A binder for this site has to cover greasy patches on a helical surface while satisfying the acidic and basic side chains set among them. The target is a LexA repressor DNA-binding domain-containing protein from Bacillales, and the binder is a nanobody, numbered sequentially along its chain. All structures and changes in binding here come from calculation, with nothing measured.

Target: MLTRRQREVLDAIITFTQENNYPPTVREIGSMIGSKSPSTVQDLLKKLKRKGFVTWEPKIPRTIRIIKRIERRVKHGTRGKEPDYRVC

Starting nanobody: EVQLVESGGGLVQAGGSLGLSCSASGLTIGIFYMGWYRQAPGKQREFVARISPLGKTNYADTVKGRFTISRDNAKNTVYLQMNSLKPEDTAVYYCSSSSFLLPDYWGQGTLVTVSS

Predicted complex (target, then binder):
């Protein structure tokens, strides 16, 4: 359903927000996913919004919010220790 | 086809230093928690170090102060600088990646042997 790049954007939003307690800007998302083009990130965000995963206030930075429950695939540092994740 | 490839392993005397590298292909490491784990013969794999997408680091107590993890997102590479090595650090070292929504990935490992 989501493309890999769409999942990367969503993951960037989750990770950034958890580490900082505020949402990322478009530029910060781009840096995290390896995109130098803000328009590419904006297009990915628009697709995520159209699919009901995120919303934001236009032209106001740091207003991206995740509005759809997202199932965690692996554990991150939100538990404070490591992930145990380990796996395979 | 994601690959994490470790390099830099080898034989080193106790008290010495060694730097490991992990090069990623097929993924952009910028959204991933990148980490190092190690497994000595006959033992369970154990956590060594991890660095978040934003640069926050965590270390196992047994390596704090001696090992430093770092990342270079432009080169898509993660490093583990190991100083003051002890025979107990002898293990196969694995690079790993994890995130919220994408699969975990693991390298094939690089052997580090610390001799007395």
């Amino acid at each position: 359903m989501l493309t890999r790049r769409q999942r990367e954007v969503l993951d960037a939003i989750i990770t950034f927000t958890q580490e900082n307690n505020y949402p990322p800007t478009v530029r910060e998302i781009g840096s995290m996913i390896g995109s130098k083009s803000p328009s590419t990130v904006q297009d990915l965000l628009k697709k995520l919004k159209r699919k009901g995963f995120v919303t934001w206030e236009p032209k106001i930075p740091r207003t991206i919010r995740i509005i759809k429950r997202i199932e965690r695939r692996v554990k991150h540092g939100t538990r404070g220790k490591e992930p145990d994740y380990r796996v395979c | 086809e994601v690959q994490l490839v470790e390099s830099g392993g080898g034989l080193v005397q106790a008290g010495g230093s060694l730097g490991l590298s992990c090069s990623a292909s097929g993924l952009t490491i910028g959204i991933f928690y990148m980490g190092w784990y190690r497994q000595a013969p006959g033992k369970q794999r154990e956590f060594v170090a991890r660095i978040s997408p934003l640069g926050k680091t965590n270390y196992a107590d047994t390596v704090k102060g001696r090992f430093t993890i770092s990342r270079d997102n432009a080169k898509n590479t993660v490093y583990l600088q190991m100083n003051s090595l002890k025979p107990e650090d002898t293990a196969v070292y694995y690079c790993s990646s994890s995130s919220f929504l994408l699969p975990d990935y693991w390298g094939q490992g690089t052997l580090v042997t610390v001799s007395s």

At the start, the binder's CDR1 loop lies against the target's A12, M32 and I33, its CDR2 meets T15, F16 and E19, and its CDR3 gathers around D11 and I14.

## Mutant 1

With G to V at position 30 in CDR1 and R to Y at position 50 in CDR2, the nanobody is predicted to bind more weakly. V30 gains packing on the target's M32, but Y50 trades a salt bridge with the target's E82 for contact with Y85. The lost charge pair may outweigh the new packing.

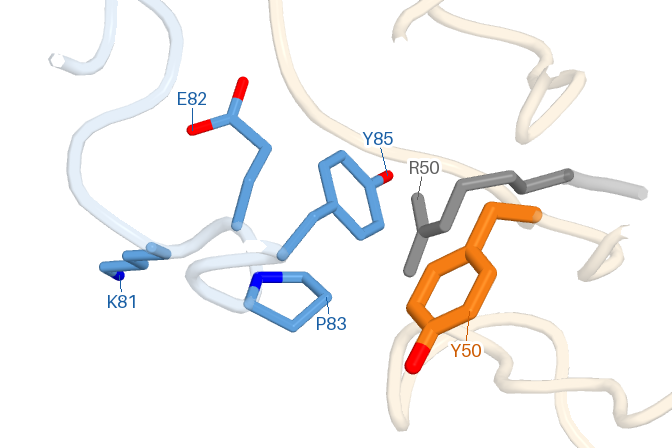
R to Y at position 50 near the target's E82 and Y85, with the old side chain gray, the new one orange and target residues blue. Each close-up shows one of several predicted models, with close polar atoms joined by dashes; only those that persist from model to model count as bonds in the text.

## Mutant 2

I to T at position 31 in CDR1 and S to F at position 98 in CDR3 weaken predicted binding. Of the target residues I31 covers, the smaller, polar T31 keeps A12 and M32 but loses E8, D11 and I33. F98 reaches the target's R72 and R86, apparently without compensating.

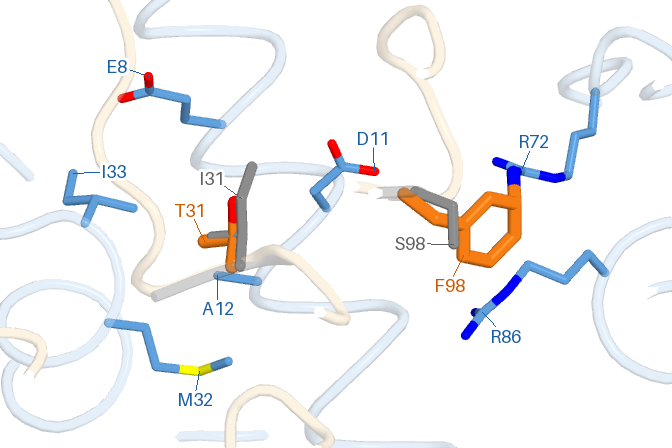
I to T at position 31 and S to F at position 98, with the target's A12, M32, R72 and R86.

## Mutant 3

This mutant carries S to R at position 98 and L to F at position 101, both in CDR3, and is predicted to bind more tightly. Where S98 only grazes the target, R98 forms a salt bridge with its E82. F101 keeps leucine's contacts with the target's L10, D11, I14 and I70 and adds R7. Either gain could be responsible, and both edits enter the running best.

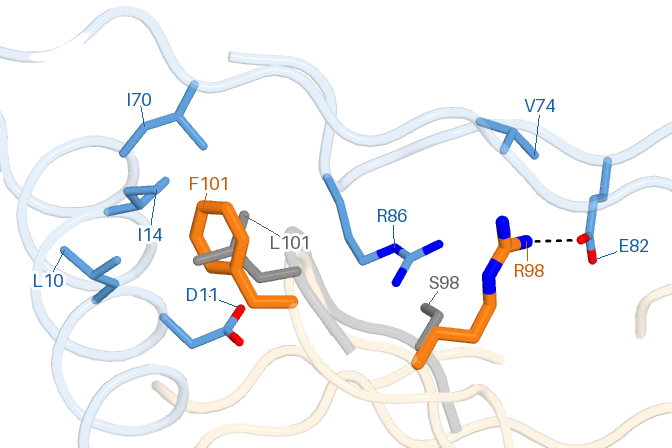
S to R at position 98 and L to F at position 101, with the target's L10, D11, I14, I70 and E82.

## Mutant 4

Predicted binding weakens with S to T at position 99 and F to L at position 101. T99 gains hydrogen bonds to the target's D11 and R72, but L101 lacks the ring's contacts with the target's R7 and I70, and the nanobody shifts. Extra hydrogen bonds evidently do not guarantee a better fit.

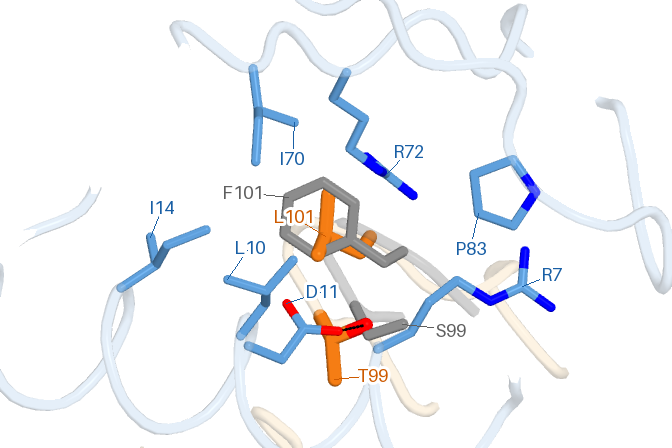
S to T at position 99 and F to L at position 101, with the target's R7, D11, I70 and R72.

## Mutant 5

Y to S at position 33 in CDR1, with R to V at position 98, gives a nanobody predicted to bind much more weakly. It cannot be placed reliably, so its contacts are unknown. The edits remove a ring resting on the target's T15 and the charge paired with its E82, both plausible costs.

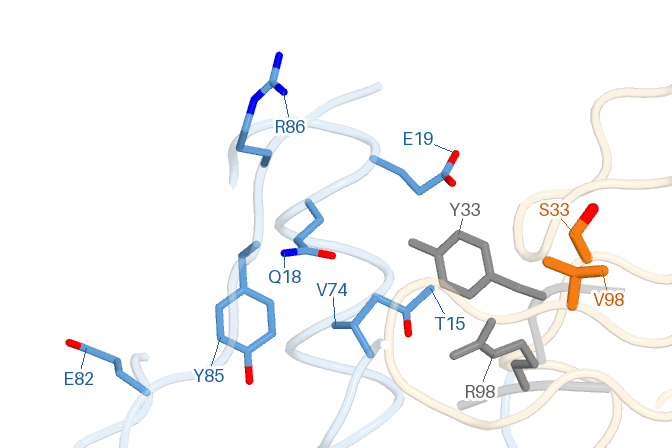
Y to S at position 33 and R to V at position 98, with the target's T15, E19 and E82.

## Mutant 6

With G to Y at position 30 and F to S at position 101, binding is predicted to be much tighter. Y30 spreads over the target's M32, I33 and G34, where glycine offered almost nothing. S101 gives up the target's L10 and I14, but adds a side-chain hydrogen bond to D11 and a backbone one to R7. A hydroxyl suits a carboxylate, though the new ring may matter as much. The pair joins the running best.

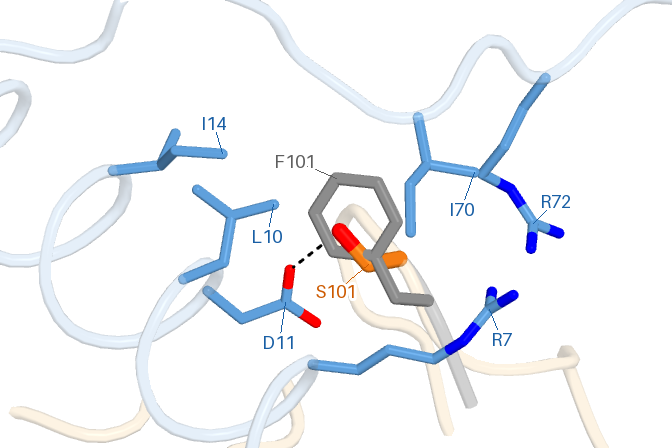
F to S at position 101, with the target's R7, L10, D11, I14 and I70.

## Mutant 7

The edits are I to K at position 31 and L to P at position 102 in CDR3, and predicted binding falls sharply. No dependable pose emerges. Lysine brings a charge where I31 touches the target's nonpolar A12 and M32. Proline restricts the backbone where L102 hydrogen-bonds to the target's R72.

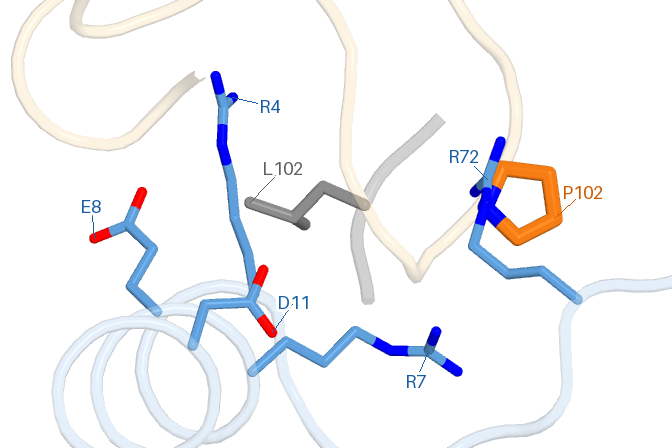
L to P at position 102, laid onto the earlier pose, with the target's R7, E8 and R72.

## Mutant 8

S to R at position 101 and L to I at position 102 leave the nanobody predicted to bind far more weakly, with its placement uncertain. Arginine could in principle pair with the target's D11, but it is much longer than serine and may be repelled by the target's R7. Isoleucine branches near the backbone and could disturb the hydrogen bond to the target's R72.

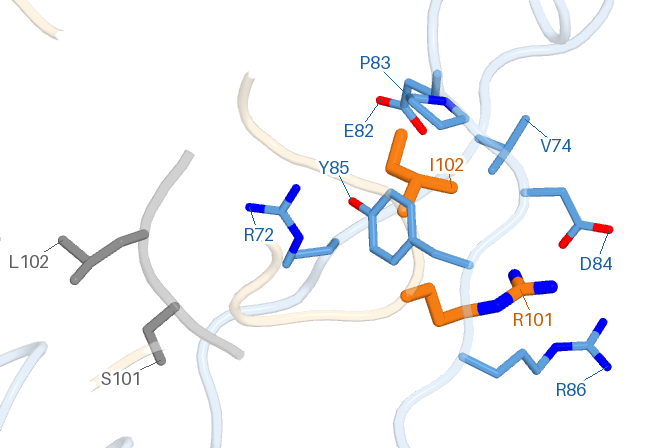
S to R at position 101 and L to I at position 102, laid onto the earlier pose, with the target's R72, E82 and Y85.

## Mutant 9

Two CDR2 edits, S to N at position 52 and L to Y at position 54, greatly weaken predicted binding. N52 loses serine's hydrogen bond to the target's E19. Y54 gains one to the target's N20 but abandons F16 and M32, while the binder's Y30 loses two of its contacts. The larger side chains may unsettle both loops.

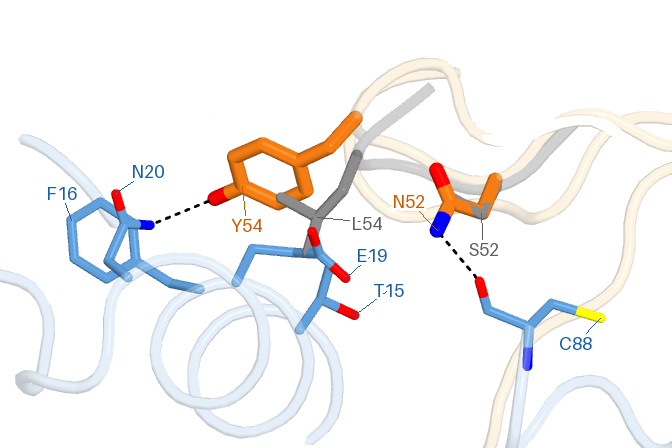
S to N at position 52 and L to Y at position 54, with the old binder laid onto the new pose, near the target's F16, E19 and N20.

## Mutant 10

Given Y to W at position 33 and S to Y at position 101, the nanobody is predicted to bind much more weakly. W33 meets the target's Y85 in place of T15 and E19. Y101 reaches the target's L10, but the binder's side-chain hydrogen bonds to D11 from positions 99 and 101 both vanish. Bulk seems a poor exchange for these acid-hydroxyl pairs.

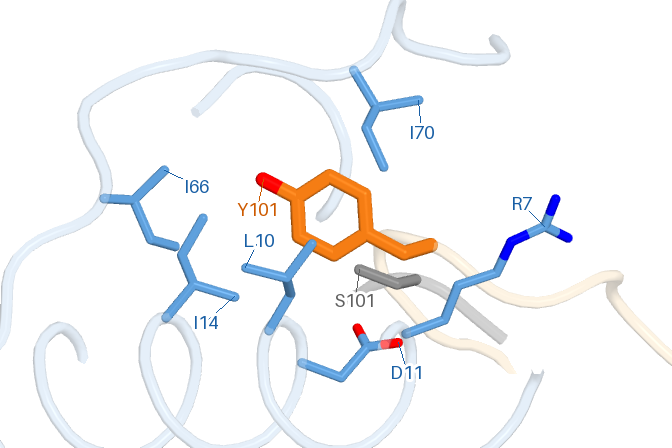
S to Y at position 101, with the target's R7, L10, D11 and I70.

## Mutant 11

A large drop in predicted binding follows F to Y at position 100 in CDR3 and S to L at position 101. Y100 keeps phenylalanine's contacts and adds the target's Y85. L101 gains the target's L10 but loses the side-chain bond to D11 and the backbone bond to R7. This again points to serine, although the added hydroxyl at 100 could also cost.

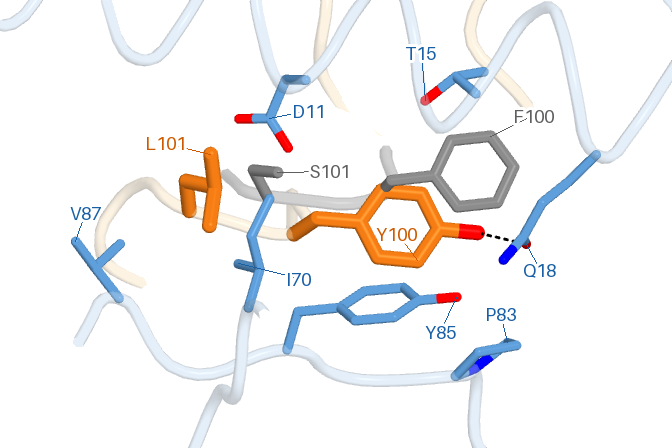
F to Y at position 100 and S to L at position 101, with the target's D11, T15, I70 and Y85.

## Mutant 12

L to I at position 54 and D to N at position 104 in CDR3 yield a mutant predicted to bind far more weakly. Modest as the edits look, it has no trustworthy pose. Asparagine cannot form D104's salt bridge with the target's R72, and isoleucine may fit the target's F16 and M32 less well than leucine.

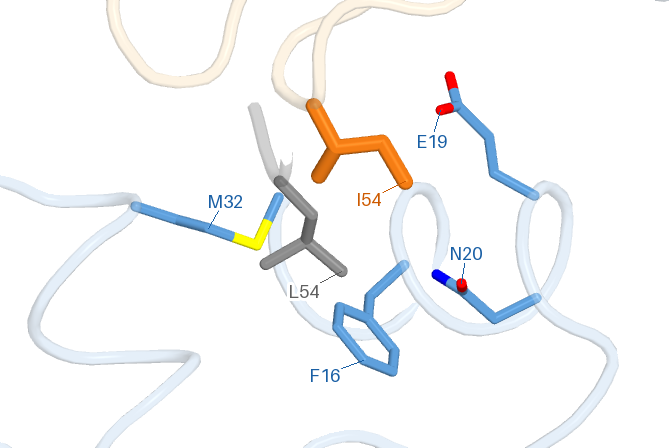
L to I at position 54, with the target's F16, E19 and M32.

## Mutant 13

With L to F at position 54 and R to V at position 98, predicted binding is much weaker. Where the nanobody sits is unresolved. A rigid ring may not fit leucine's place by the target's F16, and valine is probably too short to reach the target's Y85 and R86, which R98 touches in the running best.

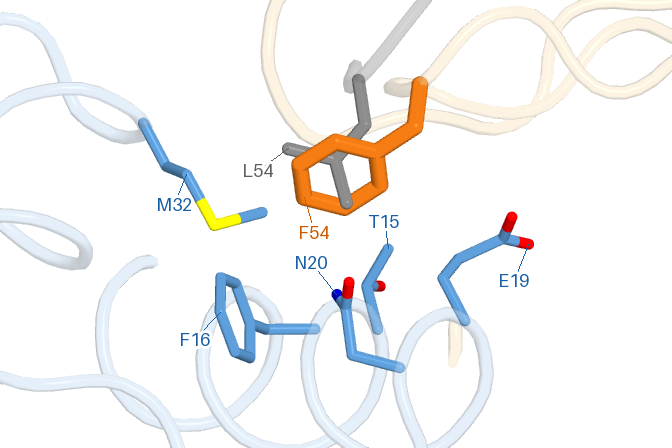
L to F at position 54, with the target's T15, F16, E19 and M32.

## Mutant 14

S to G at position 52 and R to S at position 98 give a nanobody predicted to bind more weakly. G52 has no hydroxyl for the target's E19 and makes no lasting contact. S98 hydrogen-bonds to the target's Y85 but loses arginine's packing there and on R86. Either loss could explain the decline.

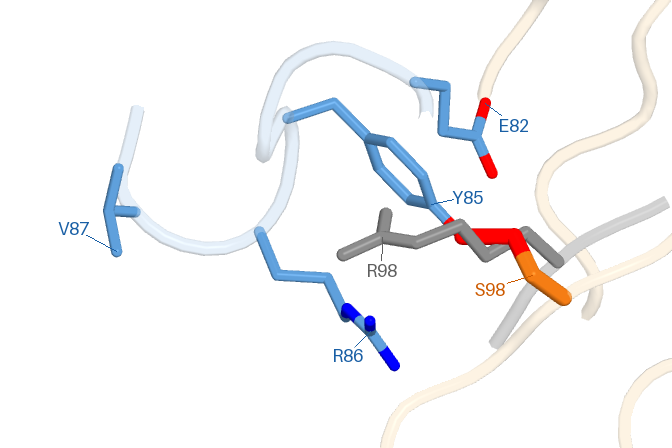
R to S at position 98, with the target's E82, Y85 and R86.

## Mutant 15

Combining S to D at position 52 with F to A at position 100 sharply lowers predicted binding. The model finds no reliable arrangement. Aspartate would put a negative charge beside the target's E19, and alanine removes the ring covering the target's I14 and T15.

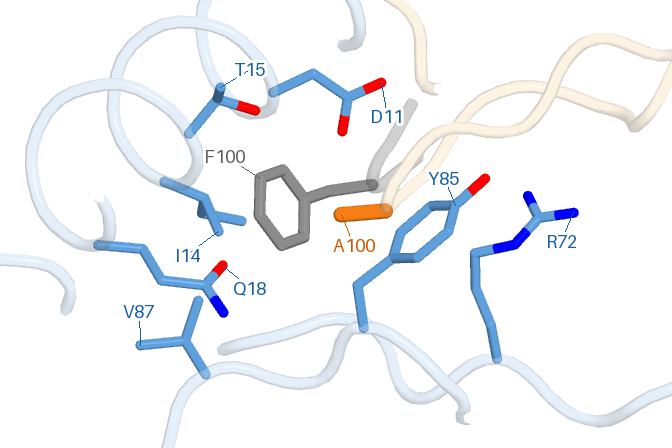
F to A at position 100, with the target's D11, I14, T15 and Q18.

## Mutant 16

With I to V at position 31 and L to F at position 102, the nanobody is predicted to bind more tightly. V31 stays against the target's D11 and A12, exchanging M32 for E8. F102 keeps the backbone bond to the target's R72 and extends its packing from R7 to R4 and E8. A flat ring suits the long stems of these charged residues, which may explain the gain. The running best takes both edits.

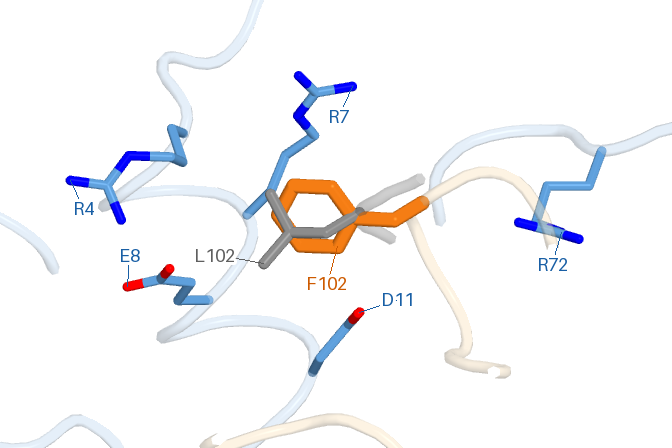
L to F at position 102, with the target's R4, R7, E8 and R72.

## Mutant 17

Y to W at position 33 and F to L at position 102 make predicted binding much weaker. W33 only brushes the target's T15 and E19, losing tyrosine's hydrogen bond. L102 lets go of the target's R4 and E8, and the pose moves. Since leucine serves in earlier designs, tryptophan is a likely contributor.

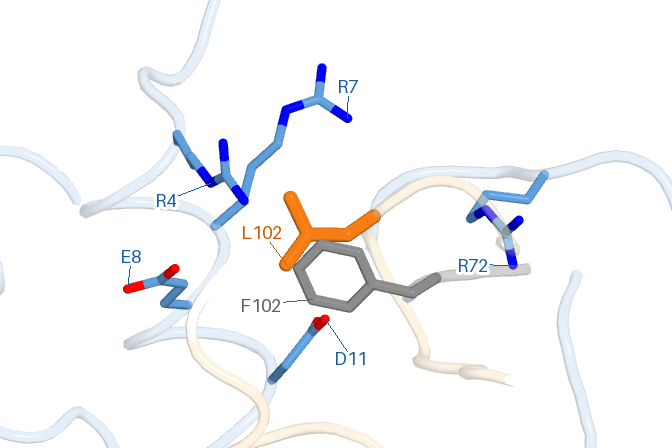
F to L at position 102, with the target's R4, R7, E8 and R72.

## Mutant 18

After P to V at position 103 and Y to P at position 105, both in CDR3, the nanobody is predicted to bind far more weakly. Contacts do not explain this: position 103 skims the target's R72 either way, and 105 has no persistent partner. Moving a proline may alter the loop's preferred shape.

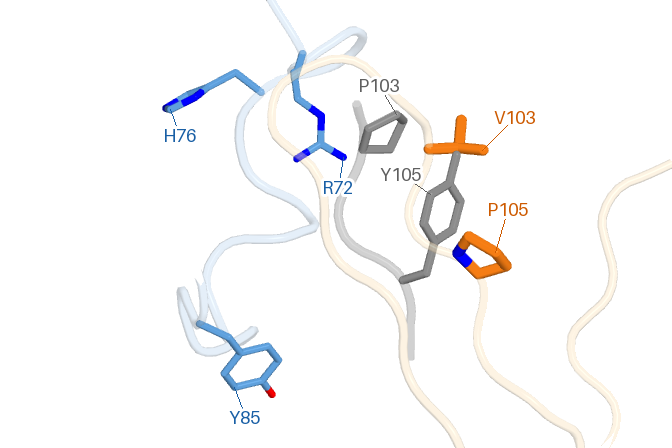
P to V at position 103 and Y to P at position 105, with the target's R72, H76 and Y85.

## What the target wants

The best design overall is mutant 16, with Y30, V31, R98, S101 and F102 differing from the start. It is predicted to bind much more tightly than the starting nanobody, with a confidently modelled interface.

Final nanobody: EVQLVESGGGLVQAGGSLGLSCSASGLTIYVFYMGWYRQAPGKQREFVARISPLGKTNYADTVKGRFTISRDNAKNTVYLQMNSLKPEDTAVYYCSSRSFSFPDYWGQGTLVTVSS

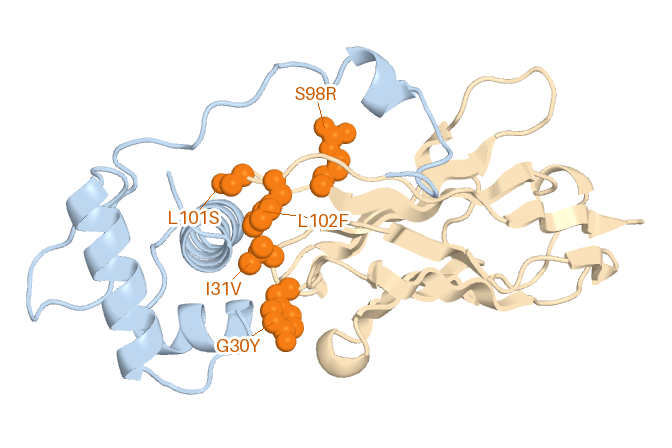
The final complex, with the target pale blue, the binder pale orange and the changed side chains as orange spheres.

Every mutant carries two edits, so preferences at single positions are inferences. The predictions favor hydroxyls facing the target's acids: the binder's S101 at D11, and its Y33 and S52 at E19. They favor rings on the surrounding surface, with the binder's Y30 on I33 and G34, F100 on I14 and T15, and F102 across R4, R7 and E8.

They also favor a compact nonpolar residue at binder position 31 over the target's A12, leucine at 54 against F16 and M32, and aspartate at 104 opposite R72. Arginine is favored at 98, though it has no steady contact in the final model.

The predictions argue against bulk at binder position 101 once Y30 is present, tryptophan at 33, lysine at 31, an acid at 52, and aromatic or beta-branched replacements at 54. They also discourage adding or moving prolines in CDR3, even where the loop hardly meets the target.